Q: Which surface of the target does this antibody Fv cover? The target is disease resistance protein At3g14460, from Solanoideae.

Target sequence: MEGGSGQFDPLPNLEYLDLHFVYNLKCVSHFGLYLGLRFSKLRHLHISKCASLTCLFNDGGACSVPKHLEEITISNCHQLVELFVQCSSSDQATLINSEIPRVRKLELYELPELGTLGEPQSMWEHLEELTVIDCDRLRKLPLSIQTSKNIKIIEGESKWWSQLEWDDDNFKSNLERCYKELS

Starting Fv: VH: QVQLVQSGAEVKKPGSSVKVSCKASGGYIYYFQFSWVRQAPGQGLEWMGWIRLFPDYPNYAQKFQGRVIITADESSNTAYMELNSLKSEDTAVYYCAKSPTRYYEYLYGGSDEDDFIWGQGTMVTVSS VL: DIVLTQTPLSLPVSLGDQASISCRSSQSLLDSDGNNQLHWYLQKPGQSPKLLIYKASNRASGVPDRFSGSGSGTDFTLKISRVEAEDLGVYFCSQKIGLRGETFGAGTKLELK

Folding the sequences together gives this model.
């Protein structure tokens, strides 16, 4: 689709992307490649009811992870397994050498197959706000002393919170002060 | 001009149900939060619940959990509130109200008075 | 649940007086974007509430500059610098922070002495 006619981005200043009911969307990176979108200024990504979506971004194409991405909200994407995927060794070098976005807010709603947020864990160092509702397979967060220093609030159901796996009980106790139970 | 128009007044018997509609004109209903609030005669405002289409997750006040169902239909640009097992204490004016979500505020660069609108209210009277 | 306590519940005034209404929240209403999610409404008899102030201090379009809102976190104030007849009615504060629903203050009736 993106033929040899252009290397330019038709939406170079796109800051907000909302993908709603895009039934054949398997990955946002591939969608961007298909349409020639570079996401160079993308700050906010909203995705709802994309039934075929399995990941958001990978490092295997011309469309790298958007470096200015600040907020991600995903709802009712029943095949989504992980957010960011590193590929084989050559693709790993591309992602490792790219600027890593400073995601500040992450909201996850009704993602039954989501098991991991993906790599690299340093992507979450700036996370301030996390909401997790009905994501029963997400049992471990990318939270450590390094990646939790900016956390201000974590919202989720008590069942989910109790199922989380922790490396350190003292760390869990400290982070629990940011936790707001949802009924 | 953005408006919320609610369905008309109803008189109901105890034990029955009522379903009040709230049709929005203008705007993308997708980015708005729709709340249902009631006011008994001579009383203050009581929140019953809200719904957003994105993310599509209704939230109900505990007092009404199990009796209230709040829905929205994007194609008709209409929100609904159904209250079951009516009692005389449910006699009130029922309001719908919309407000922007933060997602709307990102998209449109902020909010203004047209984004915080209440419907005209629907009187529901429950009597034997 | 977040509780909003309005004071006073009744505020008798003469036209031209300054009026001040307080709203205190049991929890902080400052969100992670730096916005105070507290709003002020005026309700006249037989009417739905009308927005006056949103996010603690922003006047809605068409609201006279004699109305001002202030405060942050848990303590908020609505002031009317010179009360006019059209300002009479019941004032409500409300909050809608995060995913925890909405709360309303009990209301303050602004009425002539």
């Amino acid at each position: 689709m993106e033929g040899g006619s252009g290397q330019f981005d038709p939406l170079p200043n796109l800051e907000y992307l909302d993908l709603h009911f895009v039934y054949n969307l398997k990955c946002v990176s591939h969608f961007g490649l298909y349409l020639g979108l570079r996401f160079s200024k993308l700050r906010h990504l909203h995705i709802s009811k994309c039934a075929s979506l399995t990941c958001l971004f990978n490092d295997g194409g011309a469309c790298s992870v958007p470096k200015h991405l600040e907020e991600i909200t995903i709802s009712n994407c029943h095949q989504l397994v992980e957010l960011f995927v590193q590929c084989s060794s050559s693709d790993q070098a591309t992602l490792i050498n790219s600027e890593i976005p400073r995601v500040r807010k992450l909201e996850l709603y009704e993602l039954p197959e989501l098991g991991t947020l993906g790599e690299p864990q340093s992507m979450w160092e700036h996370l301030e706000e996390l909401t997790v509702i009905d994501c029963d397979r997400l049992r471990k967060l990318p939270l450590s002393i390094q990646t939790s220093k900016n956390i201000k609030i974590i919202e989720g159901e008590s069942k989910w919170w109790s199922q989380l796996e922790w490396d350190d009980d003292n760390f869990k106790s400290n982070l629990e002060r940011c936790y707001k139970e949802l009924s | 001009q953005v408006q919320l128009v609610q369905s008309g007044a109803e008189v109901k018997k105890p034990g029955s149900s009522v379903k009040v509609s709230c049709k929005a004109s203008g705007g993308y209903i997708y980015y708005f939060q729709f709340s249902w609030v009631r006011q008994a005669p001579g009383q203050g405002l009581e929140w019953m619940g809200w719904i957003r289409l994105f993310p599509d997750y209704p939230n109900y006040a505990q007092k009404f959990q199990g009796r209230v169902i709040i829905t929205a239909d994007e194609s008709s640009n209409t929100a609904y509130m159904e209250l079951n097992s009516l009692k005389s204490e449910d006699t009130a004016v029922y309001y719908c109200a919309k407000s922007p979500t933060r997602y709307y505020e990102y998209l449109y660069g902020g909010s203004d008075e047209d984004d915080f609108i209440w419907g005209q209210g629907t009187m529901v009277t429950v009597s034997s | 649940d977040i509780v909003l306590t309005q004071t006073p519940l009744s505020l008798p005034v003469s036209l031209g007086d300054q009026a001040s209404i307080s709203c205190r929240s049991s929890q902080s209403l400052l969100d992670s974007d730096g916005n105070n999610q507290l709003h002020w409404y005026l309700q006249k008899p037989g009417q739905s509430p009308k927005l006056l102030i949103y996010k603690a201090s922003n006047r809605a379009s068409g609201v006279p500059d004699r109305f001002s809102g202030s405060g942050s976190g848990t303590d908020f104030t609505l002031k009317i610098s010179r009360v006019e007849a059209e300002d009479l009615g019941v004032y409500f504060c409300s909050q809608k922070i995060g995913l925890r629903g909405e709360t309303f203050g009990a209301g303050t009736k602004l009425e002539l002495k």

A: It covers a face made mostly of strands, mixing aromatic, small polar and charged side chains. Numbered sequentially along each chain, the heavy loops reach from target D18 across H46 and T73 to Y109, while the light chain meets target R104, K105, E129 and L182. Every structure here is computed, and every binding verdict rests on those modelled interfaces rather than on measurement.

Q: In your view, is heavy D56P + Y103H a gain or a loss for binding?

A: A predicted loss. In CDR-H2, P56 trades a salt bridge with target K49 for packing against S75. In CDR-H3, H103 hydrogen-bonds to target H46 but drops the tyrosine's bonds to T73 and E107. Either loss could matter.

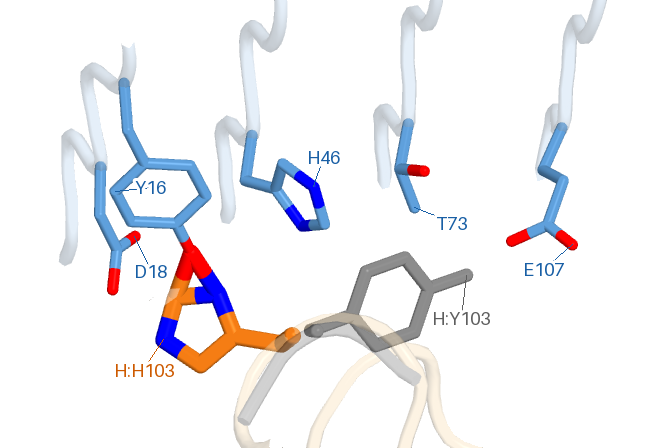
Heavy Y103H, with the old side chain gray, the new one orange, and target Y16, D18, H46, T73 and E107 blue. These views use one predicted model apiece and draw its polar contacts as dashes; the text goes by what most predictions agree on, which may be fewer bonds.

Q: Is heavy L53I + Y103H an upgrade over the parent sequence?

A: Yes, a predicted upgrade, and both substitutions carry forward. Position 53 has no lasting target contact either way. This time H103 keeps the hydrogen bonds to target T73 and E107 and also rests against E107. Heavy Y104 gains contact with target H46 and replaces heavy Y31 in bonding to target D18. Histidine's fit seems to depend on the accompanying substitution.

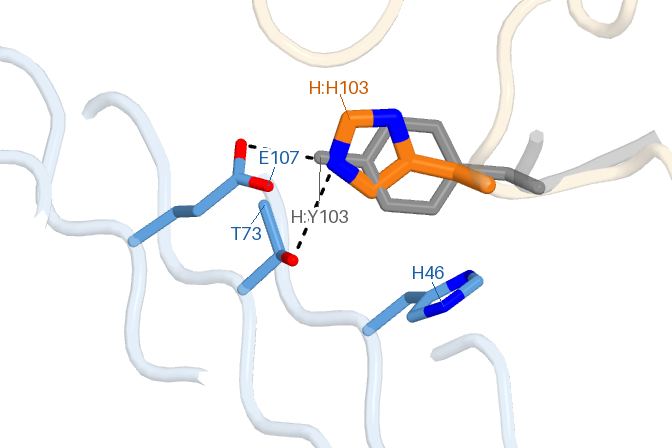
Heavy Y103H with target H46, T73 and E107.

Q: Does heavy Y57S + Y104L damage binding?

A: It does; predicted binding suffers greatly. Y57 lies against target Y109 and I133, while Y104 bonds to target D18 and touches H46. The variant cannot be placed reliably, perhaps because both rings are gone.

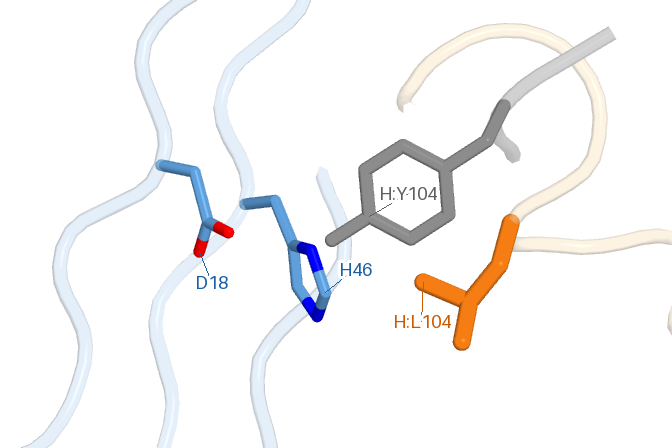
Heavy Y104L with target D18 and H46.

Q: Rate heavy P55L + H103M: helps, hurts, or neutral?

A: It hurts badly in the prediction, leaving no dependable pose. P55 normally sits against target T73 and Y109, and leucine may loosen its loop. Methionine cannot reproduce histidine's hydrogen bonding to target T73 and E107.

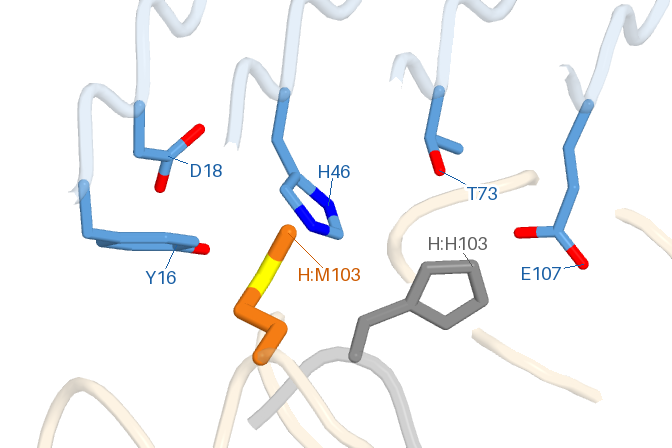
Heavy H103M with target Y16, D18, H46, T73 and E107.

Q: Does heavy Y57S + light R100F leave binding better or worse?

A: Far worse, as modelled, with the placement uncertain. Light R100 only grazes target K180, whereas heavy Y57 covers target Y109 and I133. Y57S now appears in two large losses, which suggests its ring matters, though neither variant isolates it.

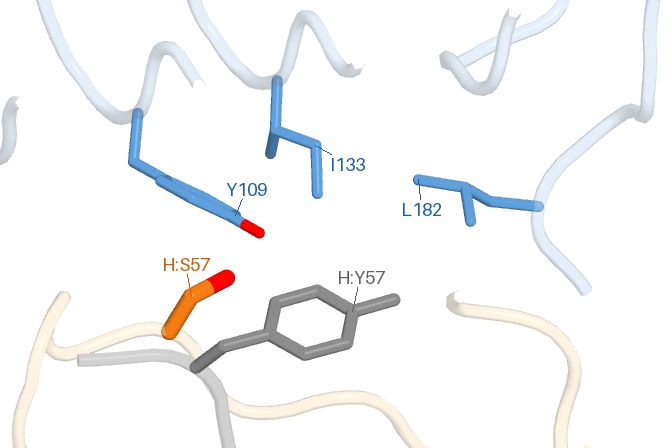
Heavy Y57S with target Y109, I133 and L182.

Q: Does heavy Y30V + heavy D56N + light R100K bind less well than the parent sequence?

A: Yes, far less well by prediction, and no clear pose emerges. Heavy D56 and light R100 only brush the target. Y30, in CDR-H1, bonds to target D18 and leans on H20, so its shortening to valine is a plausible cause.

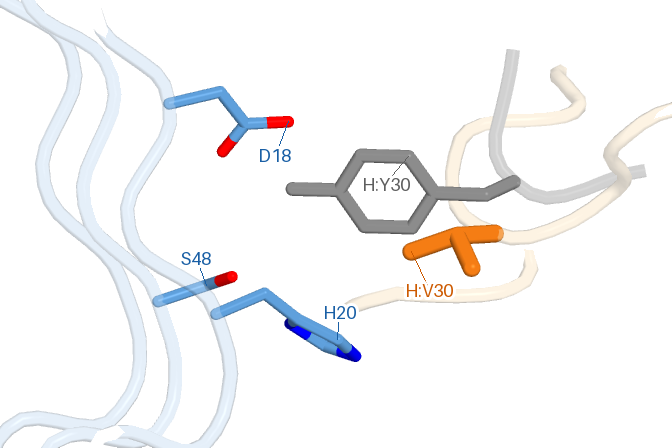
Heavy Y30V with target D18, H20 and S48.

Q: Would you call heavy Q33E + F34I a gain or a loss?

A: A large predicted loss. Neither CDR-H1 position holds the target before or after, and light L99 even gains a backbone hydrogen bond to target E155. The contacts don't explain this result.

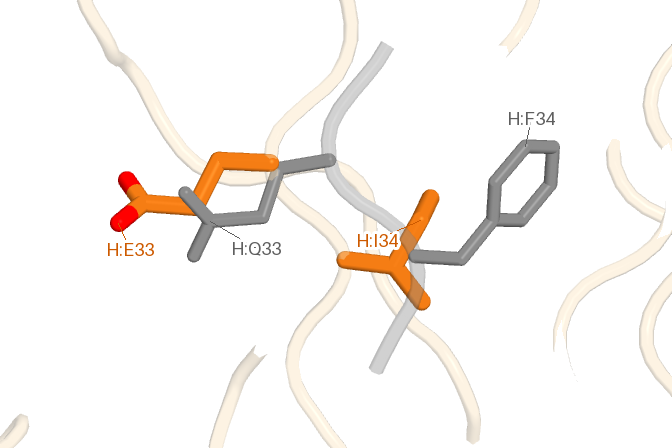
Heavy Q33E + F34I, with no target residue near enough to draw.

Q: Is heavy Y104H + Y106N an upgrade?

A: No, a computed downgrade. Y104 engages target D18 and H46, and Y106 rests on target Y16, but neither smaller replacement keeps a steady contact. New salt bridges, heavy D56 to target K49 and heavy R102 to target E155, apparently fail to compensate.

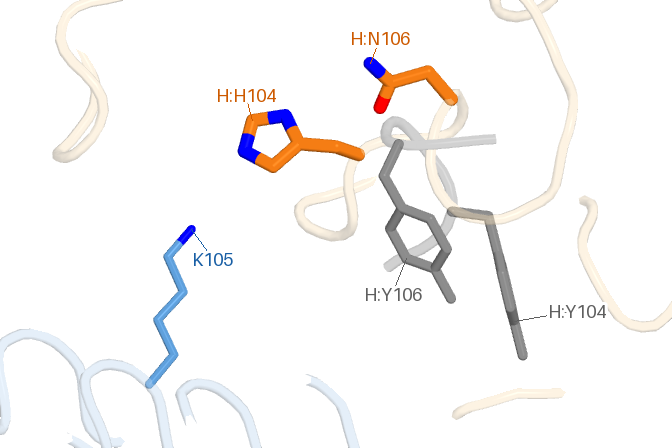
Heavy Y104H + Y106N with target K105, the old binder laid onto the new pose.

Q: Assess whether heavy F54L + light L99H damages binding.

A: It does; expected binding falls sharply, and the pose is unresolved. Heavy F54 spans target H46, I47, S48, T73 and S75, a patch that probably suits a flat ring. Light L99 contacts target E155 and L182, and histidine makes that position more polar. Either could be responsible.

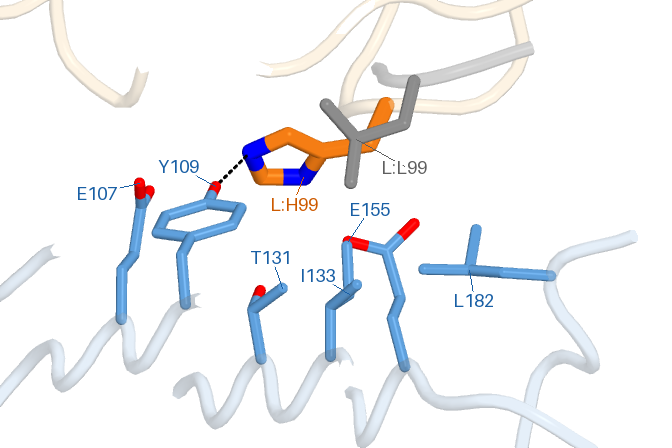
Light L99H with target E107, Y109, T131, I133, E155 and L182.

Q: Does heavy Y30N + F54V + Y57I help, hurt, or change nothing?

A: It is predicted to hurt severely. The rings facing target H20, H46 and I133 all disappear, and no trustworthy pose remains. Valine and isoleucine are hydrophobic but probably cannot cover the same surface.

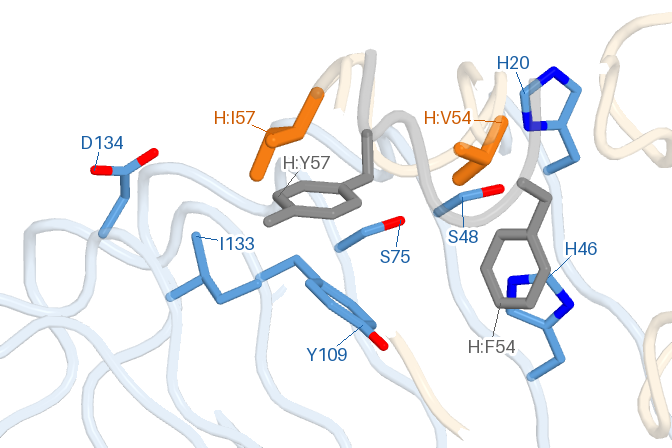
Heavy F54V + Y57I with target H20, H46, S48, S75, Y109, I133 and D134.

Q: Tell me whether heavy F54K + P55V binds better or worse.

A: Worse, as computed. K54 forms a salt bridge with target D18 and a hydrogen bond to Y16, but retains only H46 from the ring's patch. V55 touches target S75 and Y109, while heavy H103 loses its bonds to target T73 and E107. The new polar contacts seem a poor exchange.

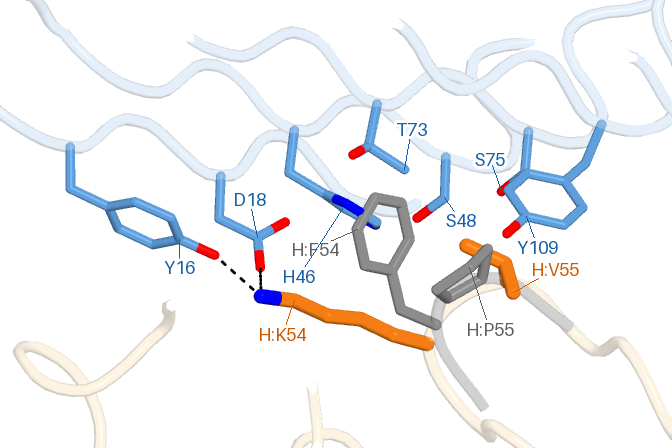
Heavy F54K + P55V with target Y16, D18, H46, S48, T73, S75 and Y109.

Q: Does heavy P58K + light S32T bind less well?

A: No, it is predicted to bind better and becomes the parent sequence. In CDR-L1, T32 keeps serine's hydrogen bond to target E129 and adds one to K105. Heavy position 58 has no stable contact either way, but the nearby heavy D56 backbone now bonds to target S75, so both substitutions may contribute.

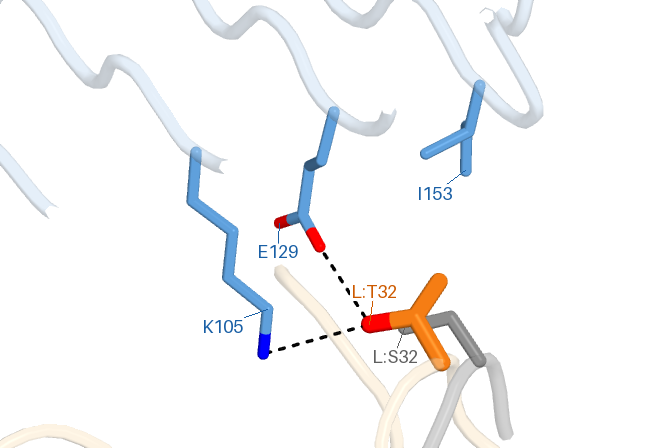
Light S32T with target K105, E129 and I153.

Q: Is heavy Y30W + light K96W a gain or a loss, in your view?

A: A modelled loss. Heavy W30 lies against target H20 and S48 but lacks tyrosine's bond to D18. Heavy Y104 also loses its bond to target D18, and heavy E74 its bond to target H20, so weaker polar anchoring may be the cost. Light position 96 makes no steady contact in either form.

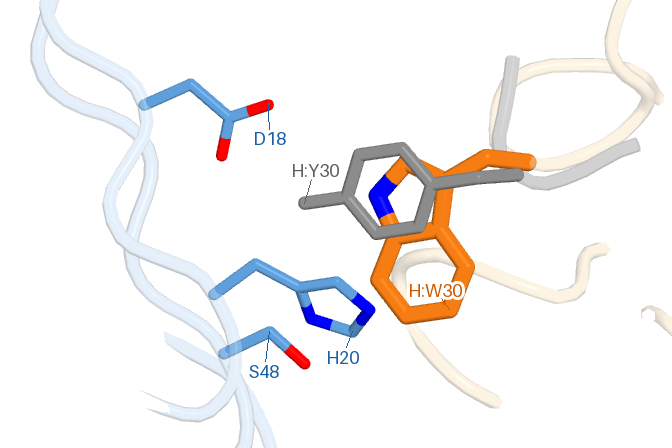
Heavy Y30W with target D18, H20 and S48.

Q: Is heavy D56P + Y104F + E113N an upgrade over the parent sequence?

A: Yes, a computed upgrade, and all three are kept. P56 exchanges a backbone bond to target S75 for packing against S75 and Y109, while heavy Y57 leaves target Y109. F104 stays on target H46 without tyrosine's hydrogen bonds, and position 113 has no regular contact before or after. Packing may suffice here, but D56P also appears in an earlier loss, so it earns no separate credit.

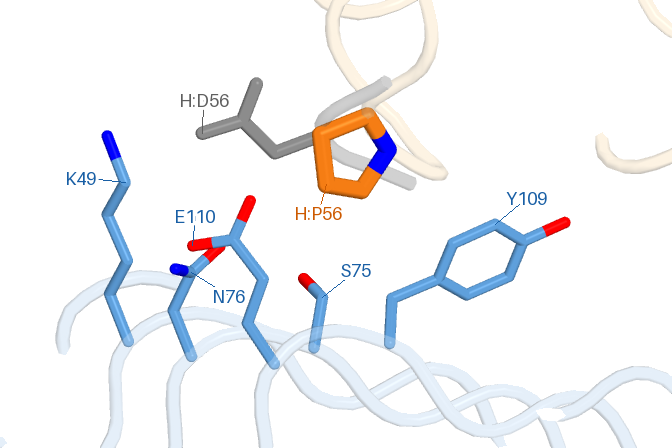
Heavy D56P with target K49, S75, N76, Y109 and E110.

Q: Does heavy Y30W + light I97L damage binding?

A: It doesn't; predicted binding is about level, and the parent sequence stays. Heavy W30 again gives up target D18 and touches H20 and S48, but now heavy Y106 bonds to target D18, possibly compensating. Neither residue at light 97 engages the target steadily.

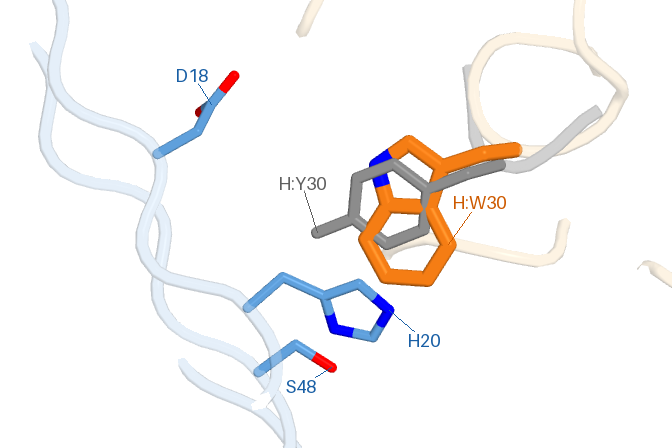
Heavy Y30W with target D18, H20 and S48.

Q: Rate heavy Y30F + F54Y + F104Y: helps, hurts, or neutral?

A: Hurts, by prediction. F30 keeps target H20 but loses the D18 bond, which heavy Y31 takes up. Y54 bonds to target H46 yet packs against only S48, and Y104 slips off target H46. The added hydroxyl at 54 may shift the ring off its patch.

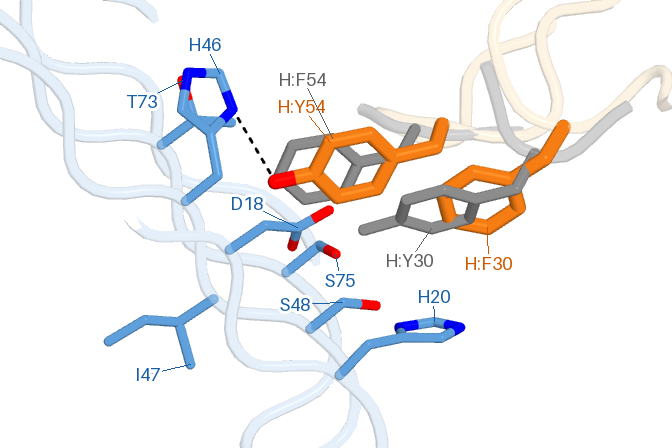
Heavy F54Y + Y30F with target D18, H20, H46, I47, S48, T73 and S75.

Q: Does heavy F54M + light L99V leave binding better or worse?

A: Far worse, as predicted. Heavy M54 reaches target H20 and keeps only S48 of the ring's patch, while heavy P56 loses target S75 and Y109. Light V99 retains target L182 and adds E155, so the heavy substitution looks the likelier cause.

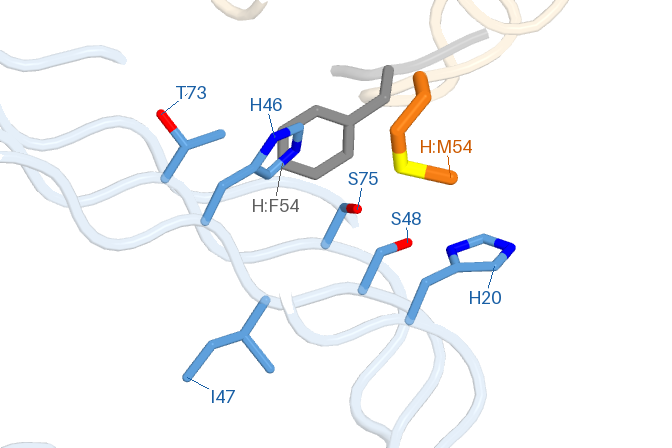
Heavy F54M with target H20, H46, I47, S48, T73 and S75.

Q: Which design comes out best overall?

A: The one carrying heavy L53I + D56P + P58K + Y103H + Y104F + E113N and light S32T. It has a confidently modelled interface and is predicted to bind far better than the start.

Final Fv: VH: QVQLVQSGAEVKKPGSSVKVSCKASGGYIYYFQFSWVRQAPGQGLEWMGWIRIFPPYKNYAQKFQGRVIITADESSNTAYMELNSLKSEDTAVYYCAKSPTRHFEYLYGGSDNDDFIWGQGTMVTVSS VL: DIVLTQTPLSLPVSLGDQASISCRSSQSLLDTDGNNQLHWYLQKPGQSPKLLIYKASNRASGVPDRFSGSGSGTDFTLKISRVEAEDLGVYFCSQKIGLRGETFGAGTKLELK

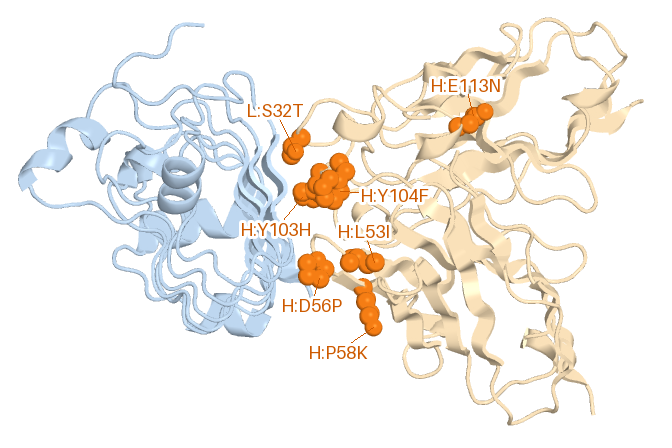
The final complex, target pale blue and binder pale orange, with side chains that differ from the start as orange spheres.

Q: What does this target want from a binder?

A: The predictions favor rings laid across its strands: heavy F54 on the patch around target H46 and T73, heavy Y57 on target I133, and aromatics at heavy 104 and 106 against target H46 and Y16. Prolines at heavy 55 and 56 fit against target Y109 in the best design.

They also favor polar anchors: heavy H103 bonding to target E107, light T32 to target E129, and a hydrogen-bond donor such as heavy Y30 for target D18. Heavy R102 pairs with target E71 and E107, and light D33 with target R104 and K105, though no variant tests either.

They disfavor replacing heavy F54, even with tyrosine, removing the rings at heavy 30, 55, 57 or 103, and changing heavy 33 and 34 together despite their lack of contacts. Every variant combines substitutions, so each single-position preference remains an inference.